# Reworking a minibinder against AMP nucleosidase

The target is AMP nucleosidase.

Target sequence: MIVCWGGHSINENEYLYARRVGTQLGLRELNICTGCGPGAMEAPMKGAAVGHAQQRYKDSRFIGMTEPSIIAAEPPNPLVNELIIMPDIEKRLEAFVRIAHGIIIFPGGVGTAEELLYLLGILMHPDNKAQVLPLILTGPKESADYFRVLDEFITHTLGESARRHYRIIIDDPRKWRGR

Starting binder: NEARKEWARNSAIAAWNLAKTGIKTTLPFPKGFTEEKTKRLMKENLKIIVPDASDGEIDAAIASVEYEPDPDQ

Backbone model:
């Protein structure tokens, strides 16, 4: 199960990039979990559906992880085939971390940055030193500055040691496949 | 208490709208709730939100969701 985080409102190039990453995940018969919205939450599911079809994988799981206020206001994206409605936003975030065998973060706004900082706080905790959770930050070429600024902010706030918990891959949807 | 009322209302709206989709849906209810209490509060809210719906339609929408306690509780 791969968790994908990213922006609700993204441009076409960002969408196509996330879809290409999703296709690579689908070719490995990996299932996808997102926040169930559009944009970067939908695109990897759409790509993975293609990858699963090419592998003749018939048991696709496209999980939307949500909470009542979100899902009451907006329907899940059309690729979602399983929905989990957590009691609140904090429980939803914990559920993403529990279900994930790896996390991919696409370009996004404040909410995506909050999710990343929460995750790094968990990974850096001494009790979690033995836990290995692949974490990849990725996007099209135009996102390079976004991730550079975010990486500098992480270094300033959490220290240089935080950077060992993730990789940044720009404009190369096939490179993350090796983890 | 106000947050719990909002949670129940939003969960009821979600169940009503999702019933027509056929999406397998799981609702881990928060600490202090039971499956019975959750369903009861959702039904109370749907009677207000969709007053023209029959009890059968409301019960079917609530039954379309799987309920469990929050695993952290």
């Amino acid at each position: 199960m791969i968790v994908c985080w990213g922006g609700h409102s993204i441009n076409e190039n960002e969408y196509l990039y996330a879809r290409r990453v999703g296709t690579q995940l689908g070719l490995r018969e990996l299932n996808i979990c997102t926040g169930c919205g559009p944009g970067a939450m939908e695109a990897p599911m759409k790509g993975a559906a293609v990858g699963h079809a090419q592998q003749r994988y018939k048991d696709s799981r496209f999980i939307g992880m949500t909470e009542p206020s979100i899902i009451a206001a907006e329907p899940p994206n059309p690729l979602v085939n399983e929905l989990i409605i957590m009691p609140d936003i904090e429980k939803r975030l914990e559920a993403f971390v529990r279900i994930a065998h790896g996390i991919i973060i696409f370009p996004g706004g404040v909410g995506t940055a909050e999710e990343l900082l929460y995750l790094l706080g968990i990974l850096m905790h001494p009790d979690n030193k033995a836990q290995v959770l692949p974490l990849i930050l990725t996007g099209p070429k135009e996102s390079a500055d976004y991730f550079r600024v975010l990486d500098e902010f992480i270094t300033h706030t959490l220290g240089e040691s935080a950077r060992r918990h993730y990789r940044i891959i720009i404009d190369d949807p096939r490179k993350w496949r090796g983890r | 208490n106000e947050a719990r009322k909002e949670w129940a209302r939003n969960s009821a709206i979600a169940a009503w709208n999702l019933a027509k989709t056929g999406i397998k849906t799981t609702l881990p209810f928060p600490k202090g709730f039971t499956e019975e209490k959750t369903k009861r509060l959702m039904k109370e809210n749907l009677k207000i939100i969709v007053p023209d719906a029959s009890d059968g339609e409301i019960d079917a929408a609530i039954a379309s969701v799987e309920y469990e306690p929050d695993p952290d509780q």

Every structure here is a computed model, and every verdict on binding is a prediction drawn from such models rather than a measurement.

## The first helix and the loop after it

We begin with I23Y, which gives a large predicted loss against the starting design, our incumbent. The binder's Ile23, in the loop leading into its first strand, rests against the target's Asn81 and Glu82. With tyrosine there, the complex cannot be modelled reliably, so we have no new contacts to read. Perhaps the site suits a compact side chain better than a long aromatic one.

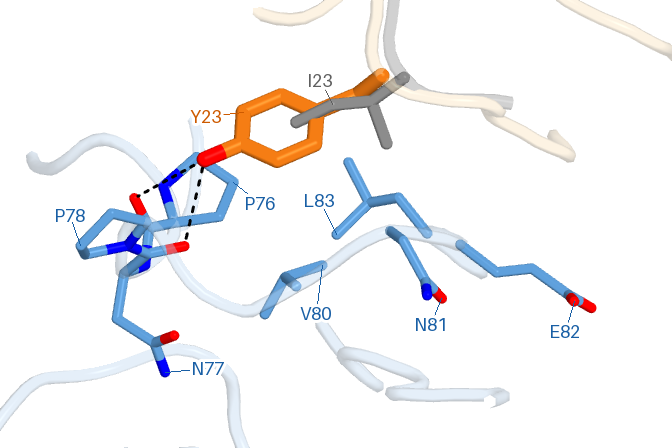
The I23Y replacement near the target's Asn81, Glu82 and Leu83, with the old side chain in gray, the new one in orange and target residues in blue. Dashes in these pictures mark polar contacts in a single prediction; only those that persist from model to model count as bonds in the text.

The next variant, W7Y+N17E, is predicted to be very harmful. In the binder's first helix, Trp7 lies against the target's Pro68 and Pro87, while Asn17 only grazes its Ala72. Tyrosine offers those prolines less ring surface, and glutamate adds a charge. Either could matter, but the variant's placement is too uncertain to say.

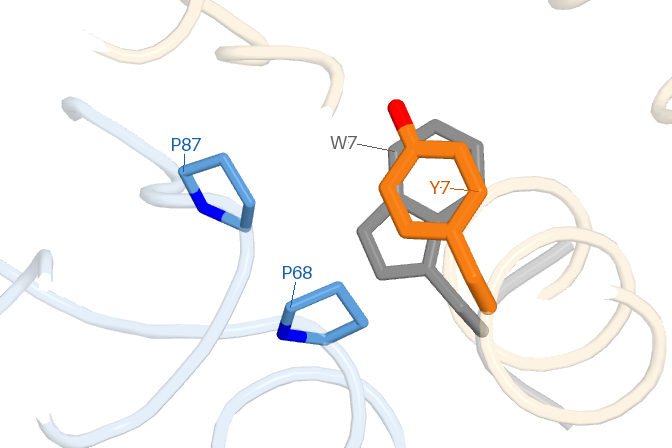
W7Y beside the target's Pro68 and Pro87, with the variant laid onto the earlier design's pose.

## The strand, its flanks and the acidic tail

With L27I+D70N, the modelled interaction gets much weaker. Leu27, on the binder's strand, just brushes the target's Ile85. Asp70, in the binder's tail, touches the target's Pro87 and forms a salt bridge with its Lys91, which neutral asparagine cannot do. That is a plausible cost, but no trustworthy complex emerges, and the strand replacement may contribute too.

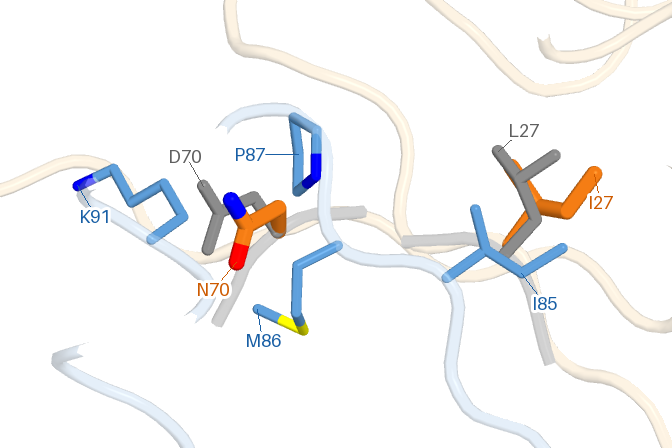
L27I+D70N with the target's Ile85, Pro87 and Lys91.

I23L+P30Y is also predicted to weaken binding greatly. Leucine moves the branch point of the binder side chain that meets the target's Asn81 and Glu82. Tyrosine replaces the binder's Pro30, a rigid loop residue that sits against the target's Pro87. Without a dependable model, we cannot divide the blame.

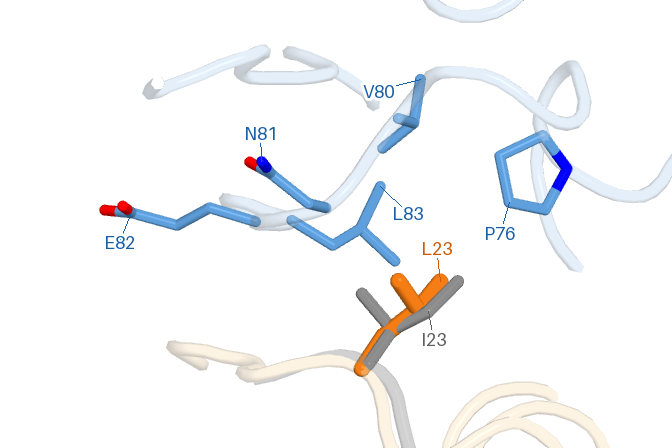
I23L near the target's Asn81, Glu82 and Leu83.

For L18W+D70N, the result is a large predicted loss. The binder's Leu18 reaches from the helix to the target's Pro76 and Leu83, a nonpolar patch where tryptophan may be too bulky. The tail also gives up a charge that pairs with the target's Lys91. The variant finds no convincing position, so both explanations remain guesses.

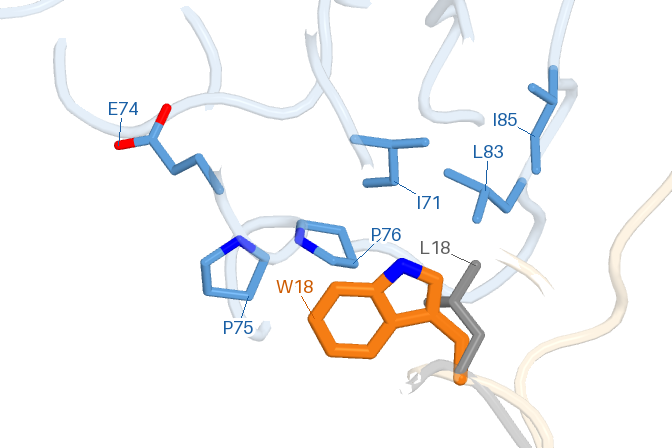
L18W among the target's Ile71, Pro76, Leu83 and Ile85.

N10D+D70K is predicted to be severely damaging, and its docking is again uncertain. The binder's Asn10 lies on the target's Pro68, Ser69 and Ala72, none of which offers aspartate a positive partner. Lysine at binder position 70 would meanwhile face the target's Lys91, turning attraction into repulsion. Both changes look electrostatically unfavorable, though neither is tested alone.

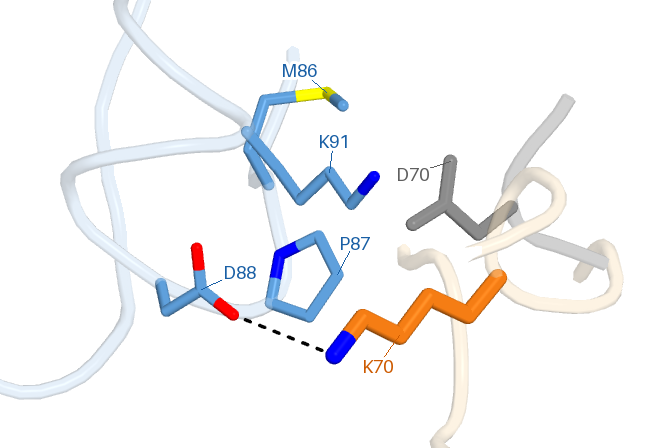
D70K near the target's Pro87, Asp88 and Lys91.

The modelled interaction gets far weaker with F29E+P30Y. The binder's Phe29 makes only glancing contact with the target's Pro87, while its neighbor Pro30 leans on that residue more fully. Exchanging an aromatic ring for a charge and removing a proline could unsettle the binder's own shape here, but no reliable complex is available to check.

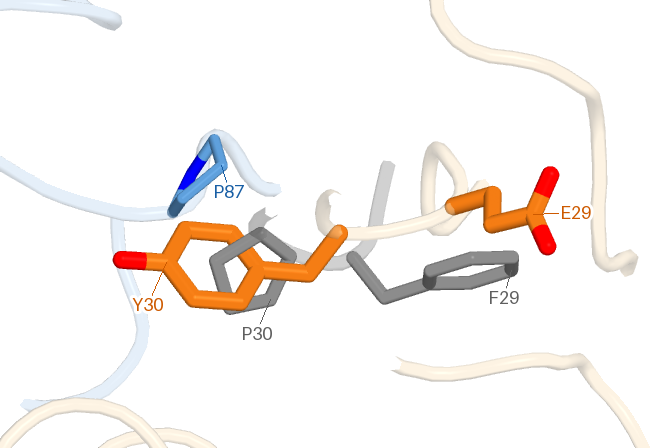
F29E+P30Y beside the target's Pro87.

## The helix face, the strand edge and the chain end

S11T+A14V is predicted to be harmful, though less so than the preceding variants. On the binder's helix, Ser11 skims the target's Pro68, and Ala14 skims its Ile71 and Ile85. The variant has no well-defined placement. Both new residues branch at the beta carbon, which helices tend to disfavor, and they may also crowd a close approach.

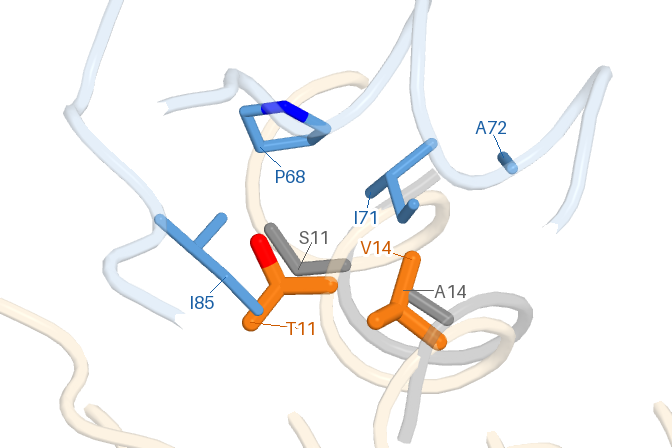
S11T+A14V facing the target's Pro68, Ile71, Ala72 and Ile85.

K24E+D72W brings a large predicted loss. The binder's Lys24 hydrogen-bonds to the target's Leu83 through the backbone, which glutamate could also do, but the new negative charge would lie near the target's Glu82. The binder's Asp72 forms a salt bridge with the target's Lys91, despite being close to the like-charged Glu94, and tryptophan cannot keep that bridge. The model is too uncertain to separate these effects.

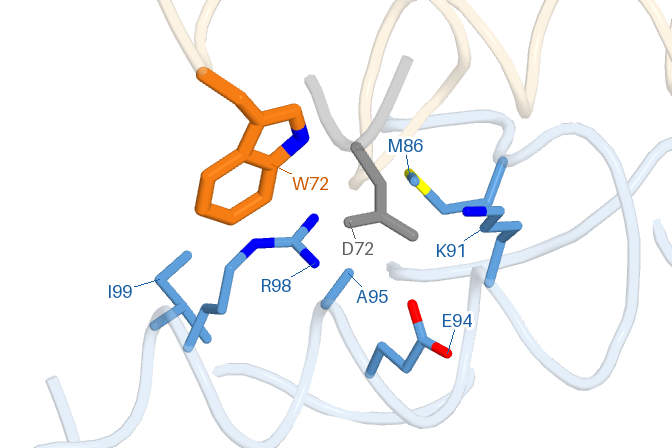
D72W near the target's Lys91, Glu94 and Arg98, with the variant laid onto the earlier design's pose.

On its own, L27V is predicted to weaken binding sharply and leaves no credible bound arrangement. The binder's Leu27 has so little contact with the target's Ile85 that contacts do not explain this. Both valine and the earlier isoleucine are beta-branched, so the position may prefer a side chain that is unbranched near the backbone.

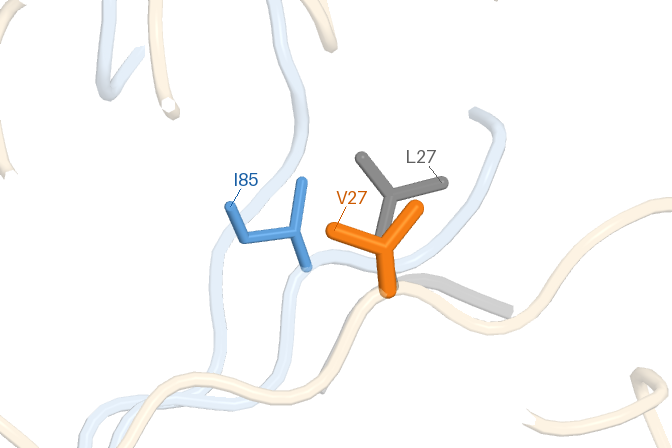
L27V next to the target's Ile85.

T26I+P71A delivers a predicted gain and becomes the incumbent. Like the threonine before it, the binder's Ile26 makes backbone hydrogen bonds with the target's Leu83 and Ile85, and it adds side-chain contact with the target's Ile84. In the tail, the binder's Pro71 touched the target's Arg98, whereas Ala71 has no consistent partner. The added nonpolar contact is an appealing explanation, but the replacements are only tested together.

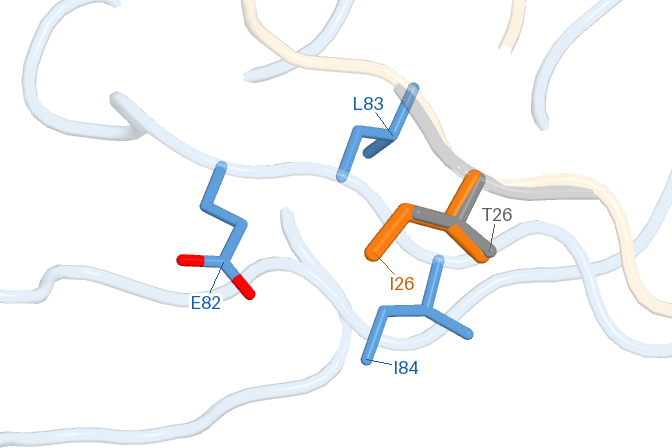
T26I alongside the target's Glu82, Leu83 and Ile84.

Made on this new incumbent, I23D is predicted to be highly damaging, with no dependable complex. The binder's Ile23 lies against the target's Asn81 and Glu82, so aspartate would trade nonpolar surface for a charge beside another acid. Since tyrosine also fares badly, charge is unlikely to be the whole story, and the site probably favors isoleucine's shape and aliphatic character.

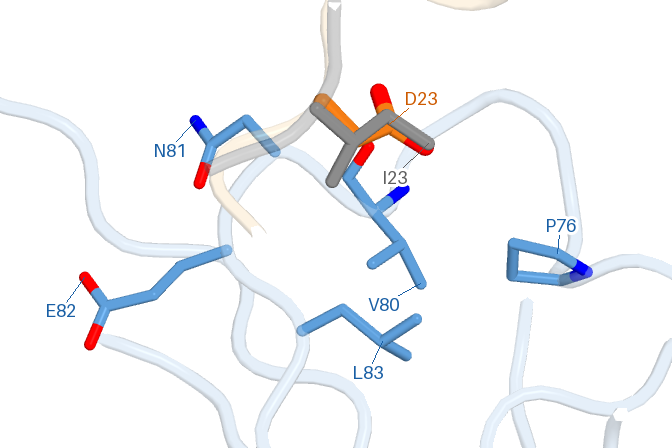
I23D near the target's Asn81, Glu82 and Leu83.

## The helix against the target's prolines

N10L+D72Q is predicted to be tolerated, with essentially no change, and the incumbent stays. The binder's Leu10 meets the same target residues as asparagine did: Pro68, Ser69 and Ala72. Its Gln72 loses the salt bridge to the target's Lys91 but also escapes the like charge of Glu94. Those effects may cancel, or one replacement may offset the other.

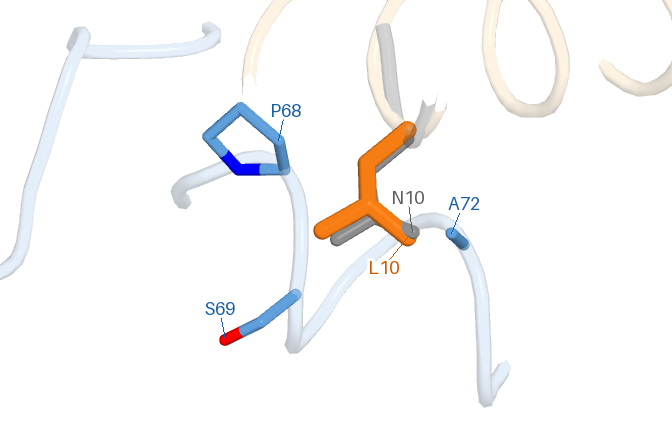
N10L against the target's Pro68, Ser69 and Ala72.

With W7F+L18Y, the modelled interaction gets weaker. The binder's Phe7 still touches the target's Pro68 and Pro87, but lacks the ring NH with which Trp7 hydrogen-bonds to the Pro87 backbone in the incumbent. The binder's Tyr18 keeps the target's Pro76, gives up Leu83, reaches Ile71 and Pro75, and hydrogen-bonds to the Ile71 backbone. Elsewhere, the binder's Ile26 picks up the target's Glu82. The new contacts apparently do not make up for those lost.

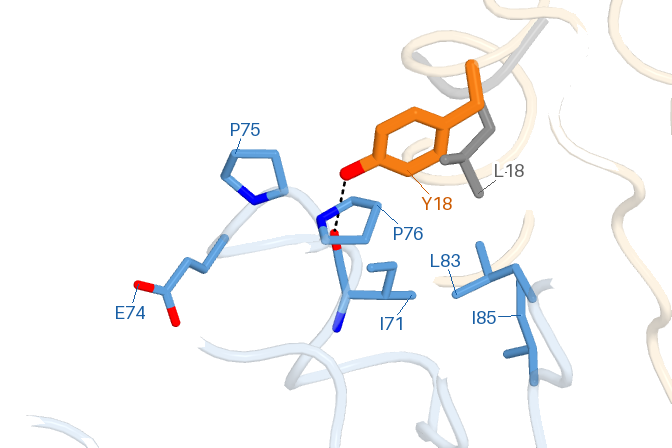
L18Y among the target's Ile71, Pro75, Pro76 and Leu83.

## The strand beside the target's Ile85

T25V+L27M is predicted to be advantageous and takes over as the incumbent, keeping T26I+P71A. The binder's Thr25 touched the target's Leu83 and Ile85, while Val25, similar in shape but nonpolar, touches only Ile85. The binder's Met27 settles against Ile85, which leucine only grazed, and its Lys24 gains a backbone hydrogen bond with the target's Asn81. The strand seems better seated, and flexible, unbranched methionine fits our reading of position 27, although neither replacement can claim the credit alone.

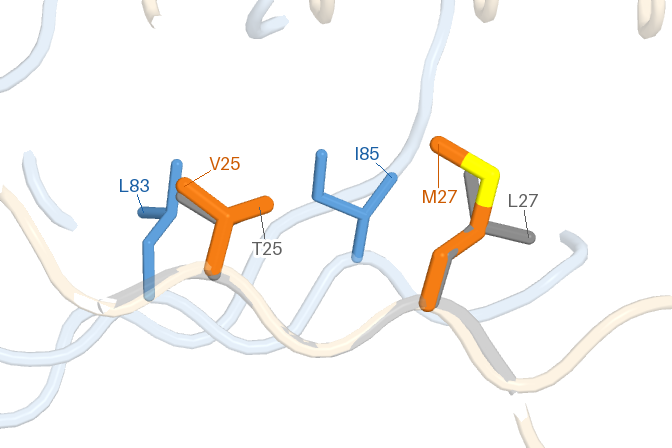
T25V+L27M beside the target's Leu83 and Ile85.

P28I is predicted to strengthen binding further, and it is carried forward. The binder's Pro28 lay against the target's Ile84 and Met86. Ile28 contacts Met86 and Pro87 instead, and forms a backbone hydrogen bond with the target's Ile85. Proline has no backbone NH to donate, so replacing it probably lets the strand pairing extend. The gain comes even though the binder's Ile26 loses contact with the target's Ile84, and its Met27 with Ile85.

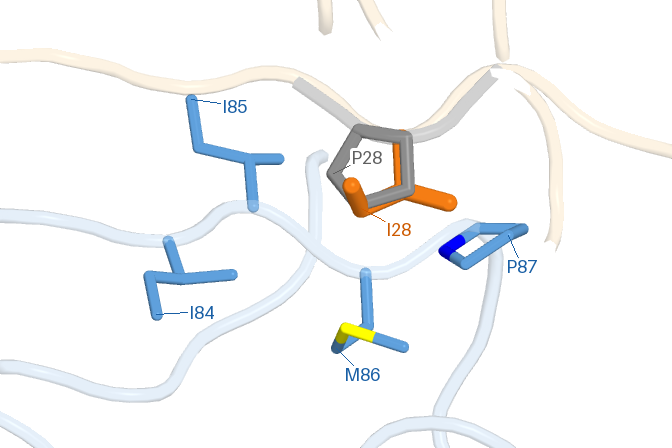
P28I along the target's Ile84, Ile85, Met86 and Pro87.

## What this target wants from a binder

The best design overall carries T25V+T26I+L27M+P28I+P71A. It represents a large predicted gain over the start, and its interface is modelled with confidence.

Final binder: NEARKEWARNSAIAAWNLAKTGIKVIMIFPKGFTEEKTKRLMKENLKIIVPDASDGEIDAAIASVEYEPDADQ

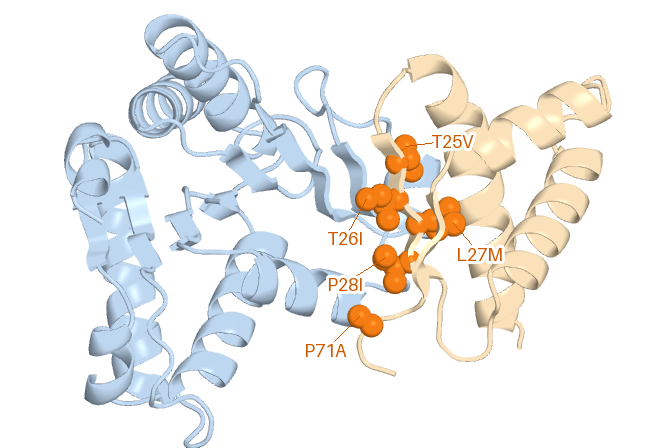
The whole final complex, with the target in pale blue, the binder in pale orange and the side chains that differ from the start as orange spheres.

The predictions favor a binder strand that pairs with the target's stretch from Asn81 to Ile85, using the backbone at binder positions 24, 26 and 28. They favor nonpolar side chains along it: valine at 25, isoleucine at 26, methionine at 27 and isoleucine rather than proline at 28. Only the last of these is shown to help on its own.

Around the strand, the models favor keeping the binder's Ile23 against the target's Asn81 and Glu82, and its Leu18 against Pro76 and Leu83. Tryptophan at binder position 7 suits the target's Pro68 and Pro87, offering both a broad ring and a hydrogen bond. Binder positions 10 and 13 cover the target's Ala72, and position 10 appears to accept asparagine or leucine. In the tail, the predictions lean toward an acid at 70 to meet the target's Lys91, while the acid at 72 looks less essential.

The clearest things to avoid, according to the predictions, are tyrosine or aspartate at binder position 23 and valine at 27. On weaker evidence from paired replacements, they also discourage aromatic rings at 18, smaller rings at 7, beta-branching at 11 and 14, tyrosine at 30, and removing or reversing the charge at 70.